Biochemist: The target is Toxin Doc from Novipirellula: MIDGILLLAVDDILESHAFQIRAYGGDDGLRDAGLLESAIAQPQASFGGDFLHVFPFEMAAAYLFHLVMNHPFVDGNKRVGLEAALIFLEINEVAIEATDEELVQLVLDTTSSKVTKQDIANFFESHHVSTD

The starting nanobody, numbered sequentially along the chain, is: QVQLVESGGGLVQAGGSLRLSCAASESISSVNLIGWFRQAPGPEREFVATIISKDDYTYYRNSVKGRFTISRDNAKNTVYLQMNNMKPEDTAVYYCAALKSSEDNPAAVSLYWGQGTQVTVSS

Here is the predicted structure of the unmutated complex.
Amino acid sequence: MIDGILLLAVDDILESHAFQIRAYGGDDGLRDAGLLESAIAQPQASFGGDFLHVFPFEMAAAYLFHLVMNHPFVDGNKRVGLEAALIFLEINEVAIEATDEELVQLVLDTTSSKVTKQDIANFFESHHVSTD
Amino acid sequence: QVQLVESGGGLVQAGGSLRLSCAASESISSVNLIGWFRQAPGPEREFVATIISKDDYTYYRNSVKGRFTISRDNAKNTVYLQMNNMKPEDTAVYYCAALKSSEDNPAAVSLYWGQGTQVTVSS
């Protein structure tokens, strides 16, 4: 926890990946350890004591974008990137409502460079719902 | 700071076996992921096999599945790569690598590399 924000630990990402491969198949393995390190660092990146990504939606977008685009695993990067973003929002008590089809399309648009990181953040924000 | 020292490299005939060792300066149960990467002549290191320490889940590059086995001995702080039925395309410098989260910030990680050990498979 940093400044009241719950961030994912590296074990959360590794466990998510292992689960995704067991559940949905694909080749396992970490393709590039440096690209994983870089992707995990992005959501908490800061300058002058301030986060570069605004909590919560820009941070969630950073998880999805950098895990997908850095491609640190052999397979499962799309599923891990999406799950990381959604878990980050959930543990910080930020509820979103989106269909599986909308989430799949968001990830596909990310991999094909049809959306920017800010577009991903706007998607999560526009689907935000009150949990009162 | 994690220090990693590889050993066991050398020359082997195609179809032969070698066992690599990686000795760590810290408990290997305290790192998040540890394992092996290799670099043949060419641009990039490639993944070979790793272990996620928390649940002992093992990852293998598809081309080595069934031929290579990663294992660990926590008492010796050592990770092993047993390489069987070796092929000329396995020729590379093999590196041990570890990912470890910061003690102060579990979301911050560092990547540590050994110096590498040469493995050469002759046809």

Structural biologist: Each effect rests on a computed assessment of a predicted interface, so neither structures nor outcomes are measured.

Biochemist: The first mutant is Y59K, in CDR2. What does the tyrosine touch, and how does lysine fare?

Structural biologist: Y59 hydrogen-bonds to target H17 and lies against H17, D28 and G29. The edit is predicted to diminish binding greatly, and the mutant cannot be placed reliably. A long, charged side chain may be hard to accommodate there.

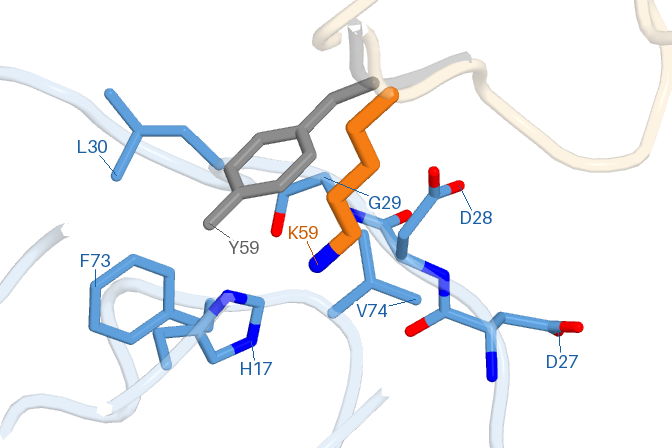
Y59K near target H17, D28 and G29, with the old side chain gray, the new one orange and target residues blue. The close-ups each come from a single predicted structure, whose polar contacts are dashed; the text follows the consensus of the predictions, so the two can differ.

Biochemist: What about S101E, in CDR3?

Structural biologist: S101 only grazes target V10, yet predicted affinity falls sharply. The binding geometry becomes uncertain, and so faint a contact explains little, though extra charge may be unwelcome against an acidic target.

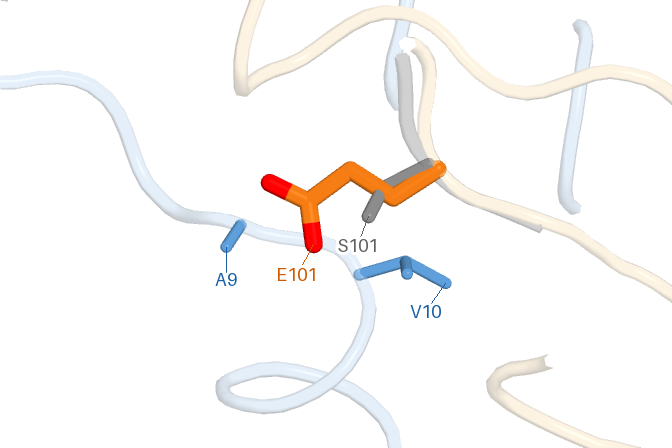
S101E beside target A9 and V10.

Biochemist: And N105G, in the same loop?

Structural biologist: N105 hydrogen-bonds to target Q44. This mutant is predicted to bind more weakly, with no dependable placement. Glycine lacks the amide side chain and may also loosen the loop.

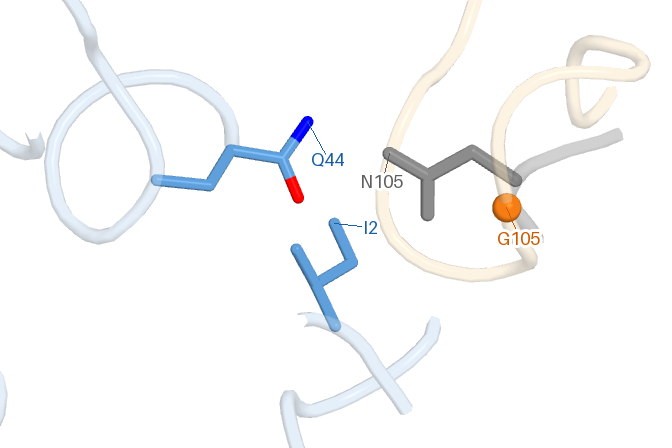
N105G with target I2 and Q44.

Biochemist: How does L33E in CDR1 do?

Structural biologist: L33 nestles against target L14 and L30. Glutamate is predicted to be strongly deleterious. No convincing complex emerges, probably because burying a carboxylate against leucines costs it water without supplying a polar partner.

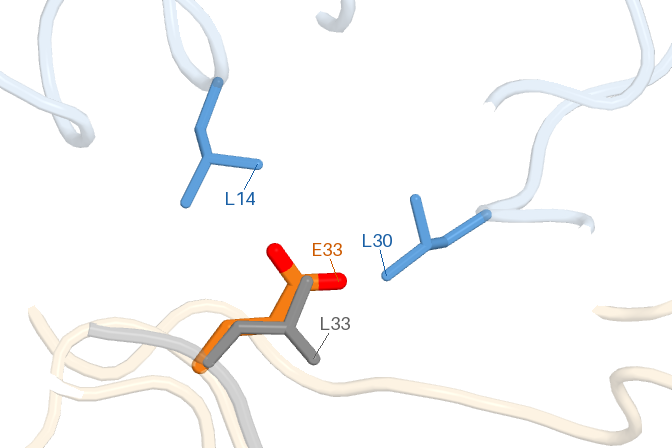
L33E facing target L14 and L30.

Biochemist: What happens with P106N, in CDR3?

Structural biologist: The proline just brushes target A9 and V10. The edit is predicted to boost binding, and this mutant becomes the incumbent. N106 rests on A9 and forms a backbone-to-backbone hydrogen bond with V10, while binder L111 gains a backbone hydrogen bond to target E37. Proline has no backbone NH to donate, so replacing it plausibly lets the loop pair with the target's main chain.

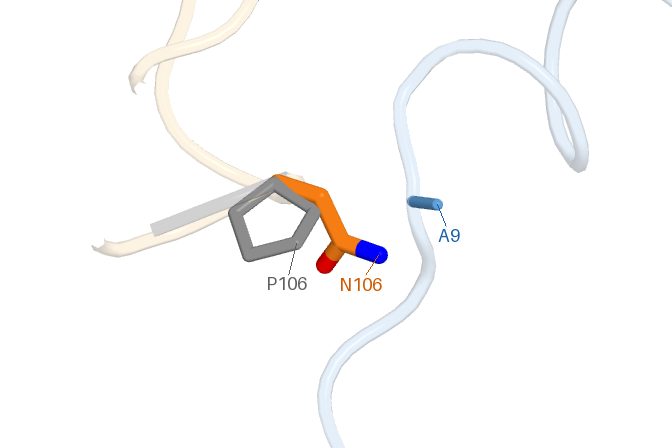
P106N next to target A9.

Biochemist: With N106 in place, what does S110W do?

Structural biologist: This CDR3 serine makes only glancing contact with target E37. Tryptophan is predicted to be very harmful. Its contacts cannot be read reliably, but the indole may crowd the helix bearing E37.

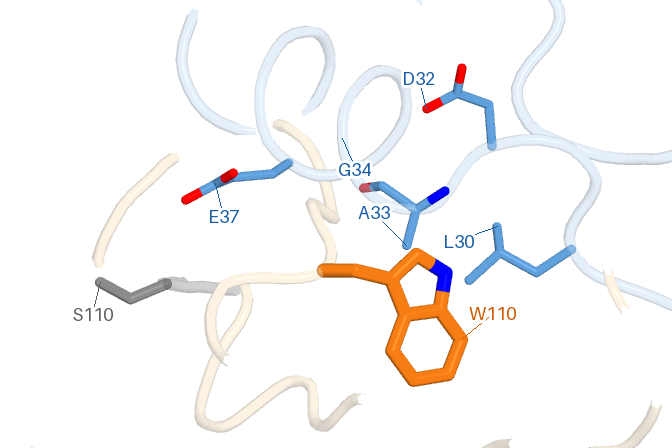
S110W near target A33, G34 and E37.

Biochemist: Back in CDR2, how does Y57L compare with the incumbent?

Structural biologist: Y57 leans on target A18. The mutant is predicted to bind far more weakly and has no well-defined position. Leucine keeps hydrophobicity, so the ring's shape, reach or hydroxyl may be what matters.

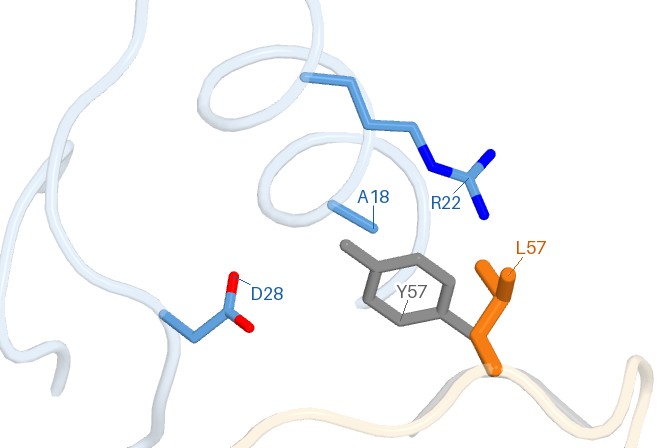
Y57L with target A18, R22 and D28.

Biochemist: Y57T offers a hydroxyl on a smaller side chain. What then?

Structural biologist: Against the same tyrosine on target A18, predicted affinity drops steeply. The complex is again uncertain; threonine is probably too short to stand in for the ring.

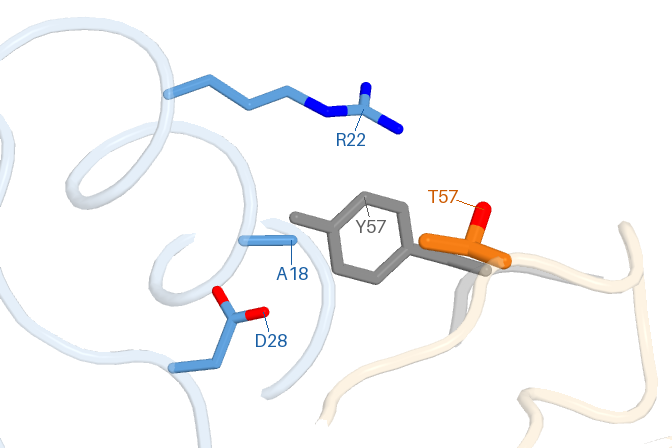
Y57T alongside target A18, R22 and D28.

Biochemist: And Y57D?

Structural biologist: Trading that contact with target A18 for aspartate is predicted to be highly deleterious. No trustworthy arrangement appears. Loss of the ring is the likely common thread, and nearby target D28 could also repel the charge.

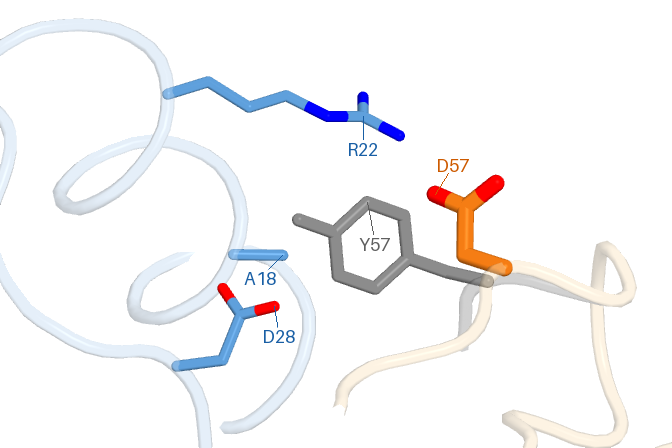
Y57D amid target A18, R22 and D28.

Biochemist: What does A107I do in CDR3?

Structural biologist: A107 sits against target L7, and its backbone hydrogen-bonds to target Q44. Isoleucine is predicted to diminish binding severely, leaving the docking unresolved. I infer a snug site, where a branched side chain would push the backbone away from Q44.

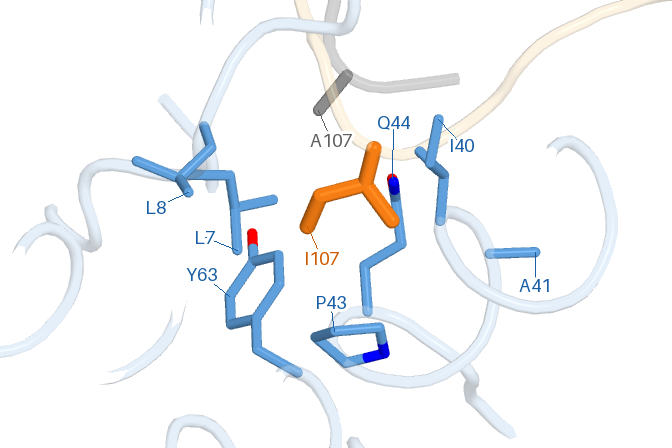
A107I among target L7, I40 and Q44.

Biochemist: How about T58I, in CDR2?

Structural biologist: T58 scarcely reaches target D28. The edit is predicted to be beneficial and joins P106N in the incumbent. Isoleucine touches D28 just as lightly, so its contacts don't explain the gain.

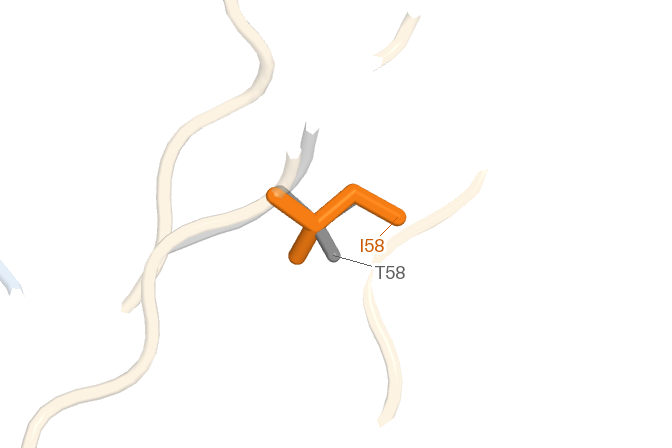
T58I, with no target residue close enough to be drawn.

Biochemist: On that background, what about N32H in CDR1?

Structural biologist: N32 lies against target V10 and hydrogen-bonds to target D11. Predicted affinity falls a long way, and the mutant's placement is doubtful. Histidine can hydrogen-bond too, but its larger ring may not fit the geometry the amide satisfies.

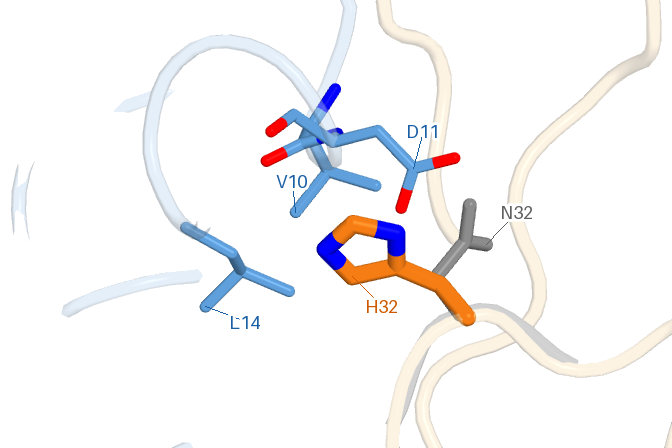
N32H beside target V10, D11 and L14.

Biochemist: What does Y57T do in this incumbent?

Structural biologist: Here Y57 contacts target A18 and R22, and hydrogen-bonds to R22. Threonine is once more predicted to be very harmful, with no reliable complex. That again suggests the position needs tyrosine's reach.

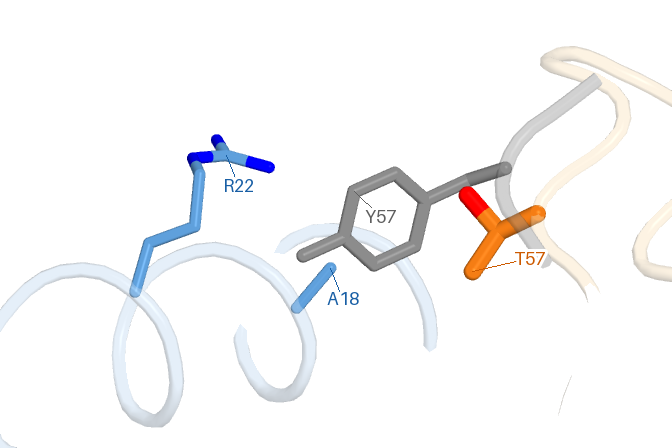
Y57T near target A18 and R22.

Biochemist: K54R, in CDR2, keeps the positive charge. How does it fare?

Structural biologist: K54 lies along target D11 and forms a salt bridge with target E15. The mutant is predicted to bind much more weakly. Its contacts are uncertain, but charge alone seems insufficient; the broad guanidinium may fit poorly where lysine's slim tip sits.

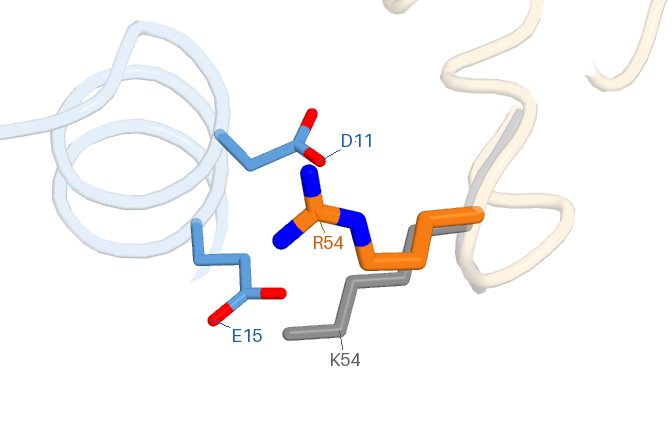
K54R facing target D11 and E15.

Biochemist: What about Y59A?

Structural biologist: Y59 now touches target H17, A18, D28 and G29, hydrogen-bonding to H17 and the backbone of A18. Alanine is predicted to boost binding greatly and is carried forward. A59 keeps only the contact with D28. Binder Y57 leaves target R22 and settles against D28, while binder K65 loses its salt bridge to D28. A small residue may give Y57 and the target loop room to fit together, which lysine would not have offered.

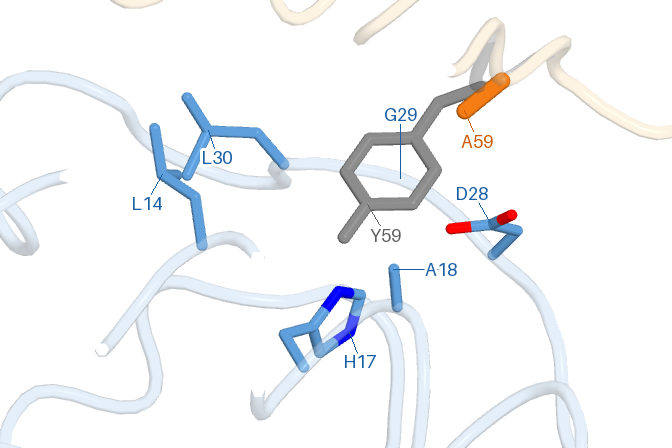
Y59A with target H17, A18, D28 and G29.

Biochemist: From that incumbent, what does L111Y do in CDR3?

Structural biologist: L111 rests on target A33 and E37, with a backbone hydrogen bond to E37. Tyrosine is predicted to be strongly deleterious, and no credible fit emerges. The longer, rigid ring may pry the loop off this helix.

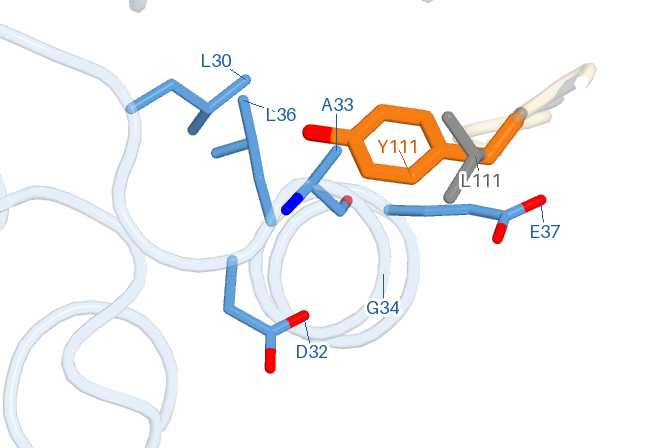
L111Y against target A33, L36 and E37.

Biochemist: And K54W?

Structural biologist: The lysine pairs with target E15 through its salt bridge. Predicted affinity plunges, and the binding mode is unclear. Tryptophan cannot form that bridge and, like arginine, may be too broad for the site.

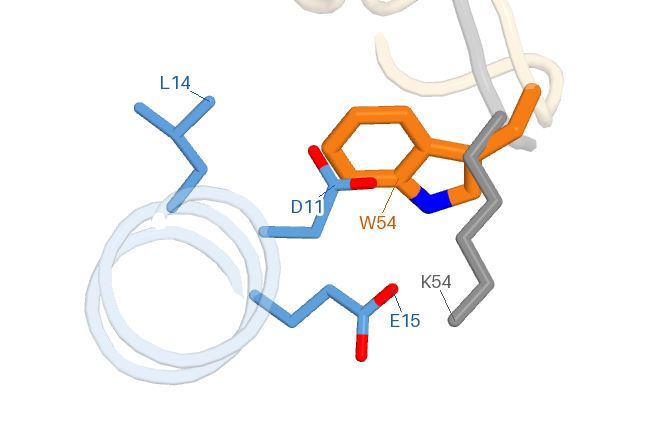
K54W near target D11, L14 and E15.

Biochemist: What happens with L99R, in CDR3?

Structural biologist: L99 lightly skims target L30, A33 and L36. Arginine is predicted to diminish binding drastically, with no secure placement. It probably brings a long, charged group into a nonpolar patch.

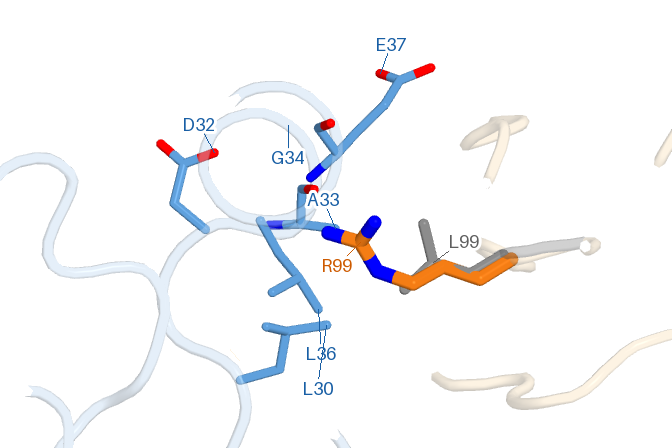
L99R beside target L30, A33 and L36.

Biochemist: Which design comes out best overall?

Structural biologist: The one carrying T58I, Y59A and P106N. It has a confidently modelled interface and is predicted to bind far more tightly than the start. Its sequence is: QVQLVESGGGLVQAGGSLRLSCAASESISSVNLIGWFRQAPGPEREFVATIISKDDYIAYRNSVKGRFTISRDNAKNTVYLQMNNMKPEDTAVYYCAALKSSEDNNAAVSLYWGQGTQVTVSS

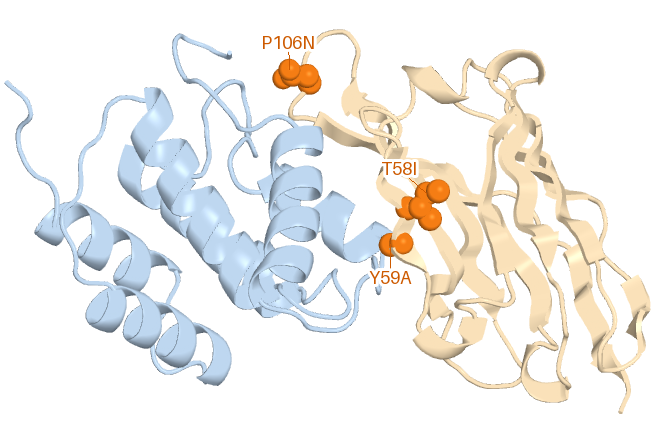
The final complex, with the target pale blue, the binder pale orange and side chains that differ from the start as orange spheres.

Biochemist: So what does this target want from a binder?

Structural biologist: The predictions favor nonpolar cover for target L14 and L30, supplied by binder L33, F37, F47 and I52, though of these only L33 is tested. Around that patch they favor specific polar partners: binder N32 for target D11, K54 for target E15, and N105 for target Q44. Near target A18 and D28, the preferred binder combination is tyrosine at 57, isoleucine at 58 and a small alanine at 59.

In CDR3, they favor a backbone able to hydrogen-bond with target V10, Q44 and E37, with asparagine rather than proline at binder 106, alanine at 107 and leucine at 111. They disfavor the charges tried at binder 33, 59, 99 and 101, the bulkier replacements at 32, 54, 107, 110 and 111, and removing the ring at 57. Contacts alone are an imperfect guide, since a residue that hardly touches the target can matter, and one that touches it extensively can be worth trimming.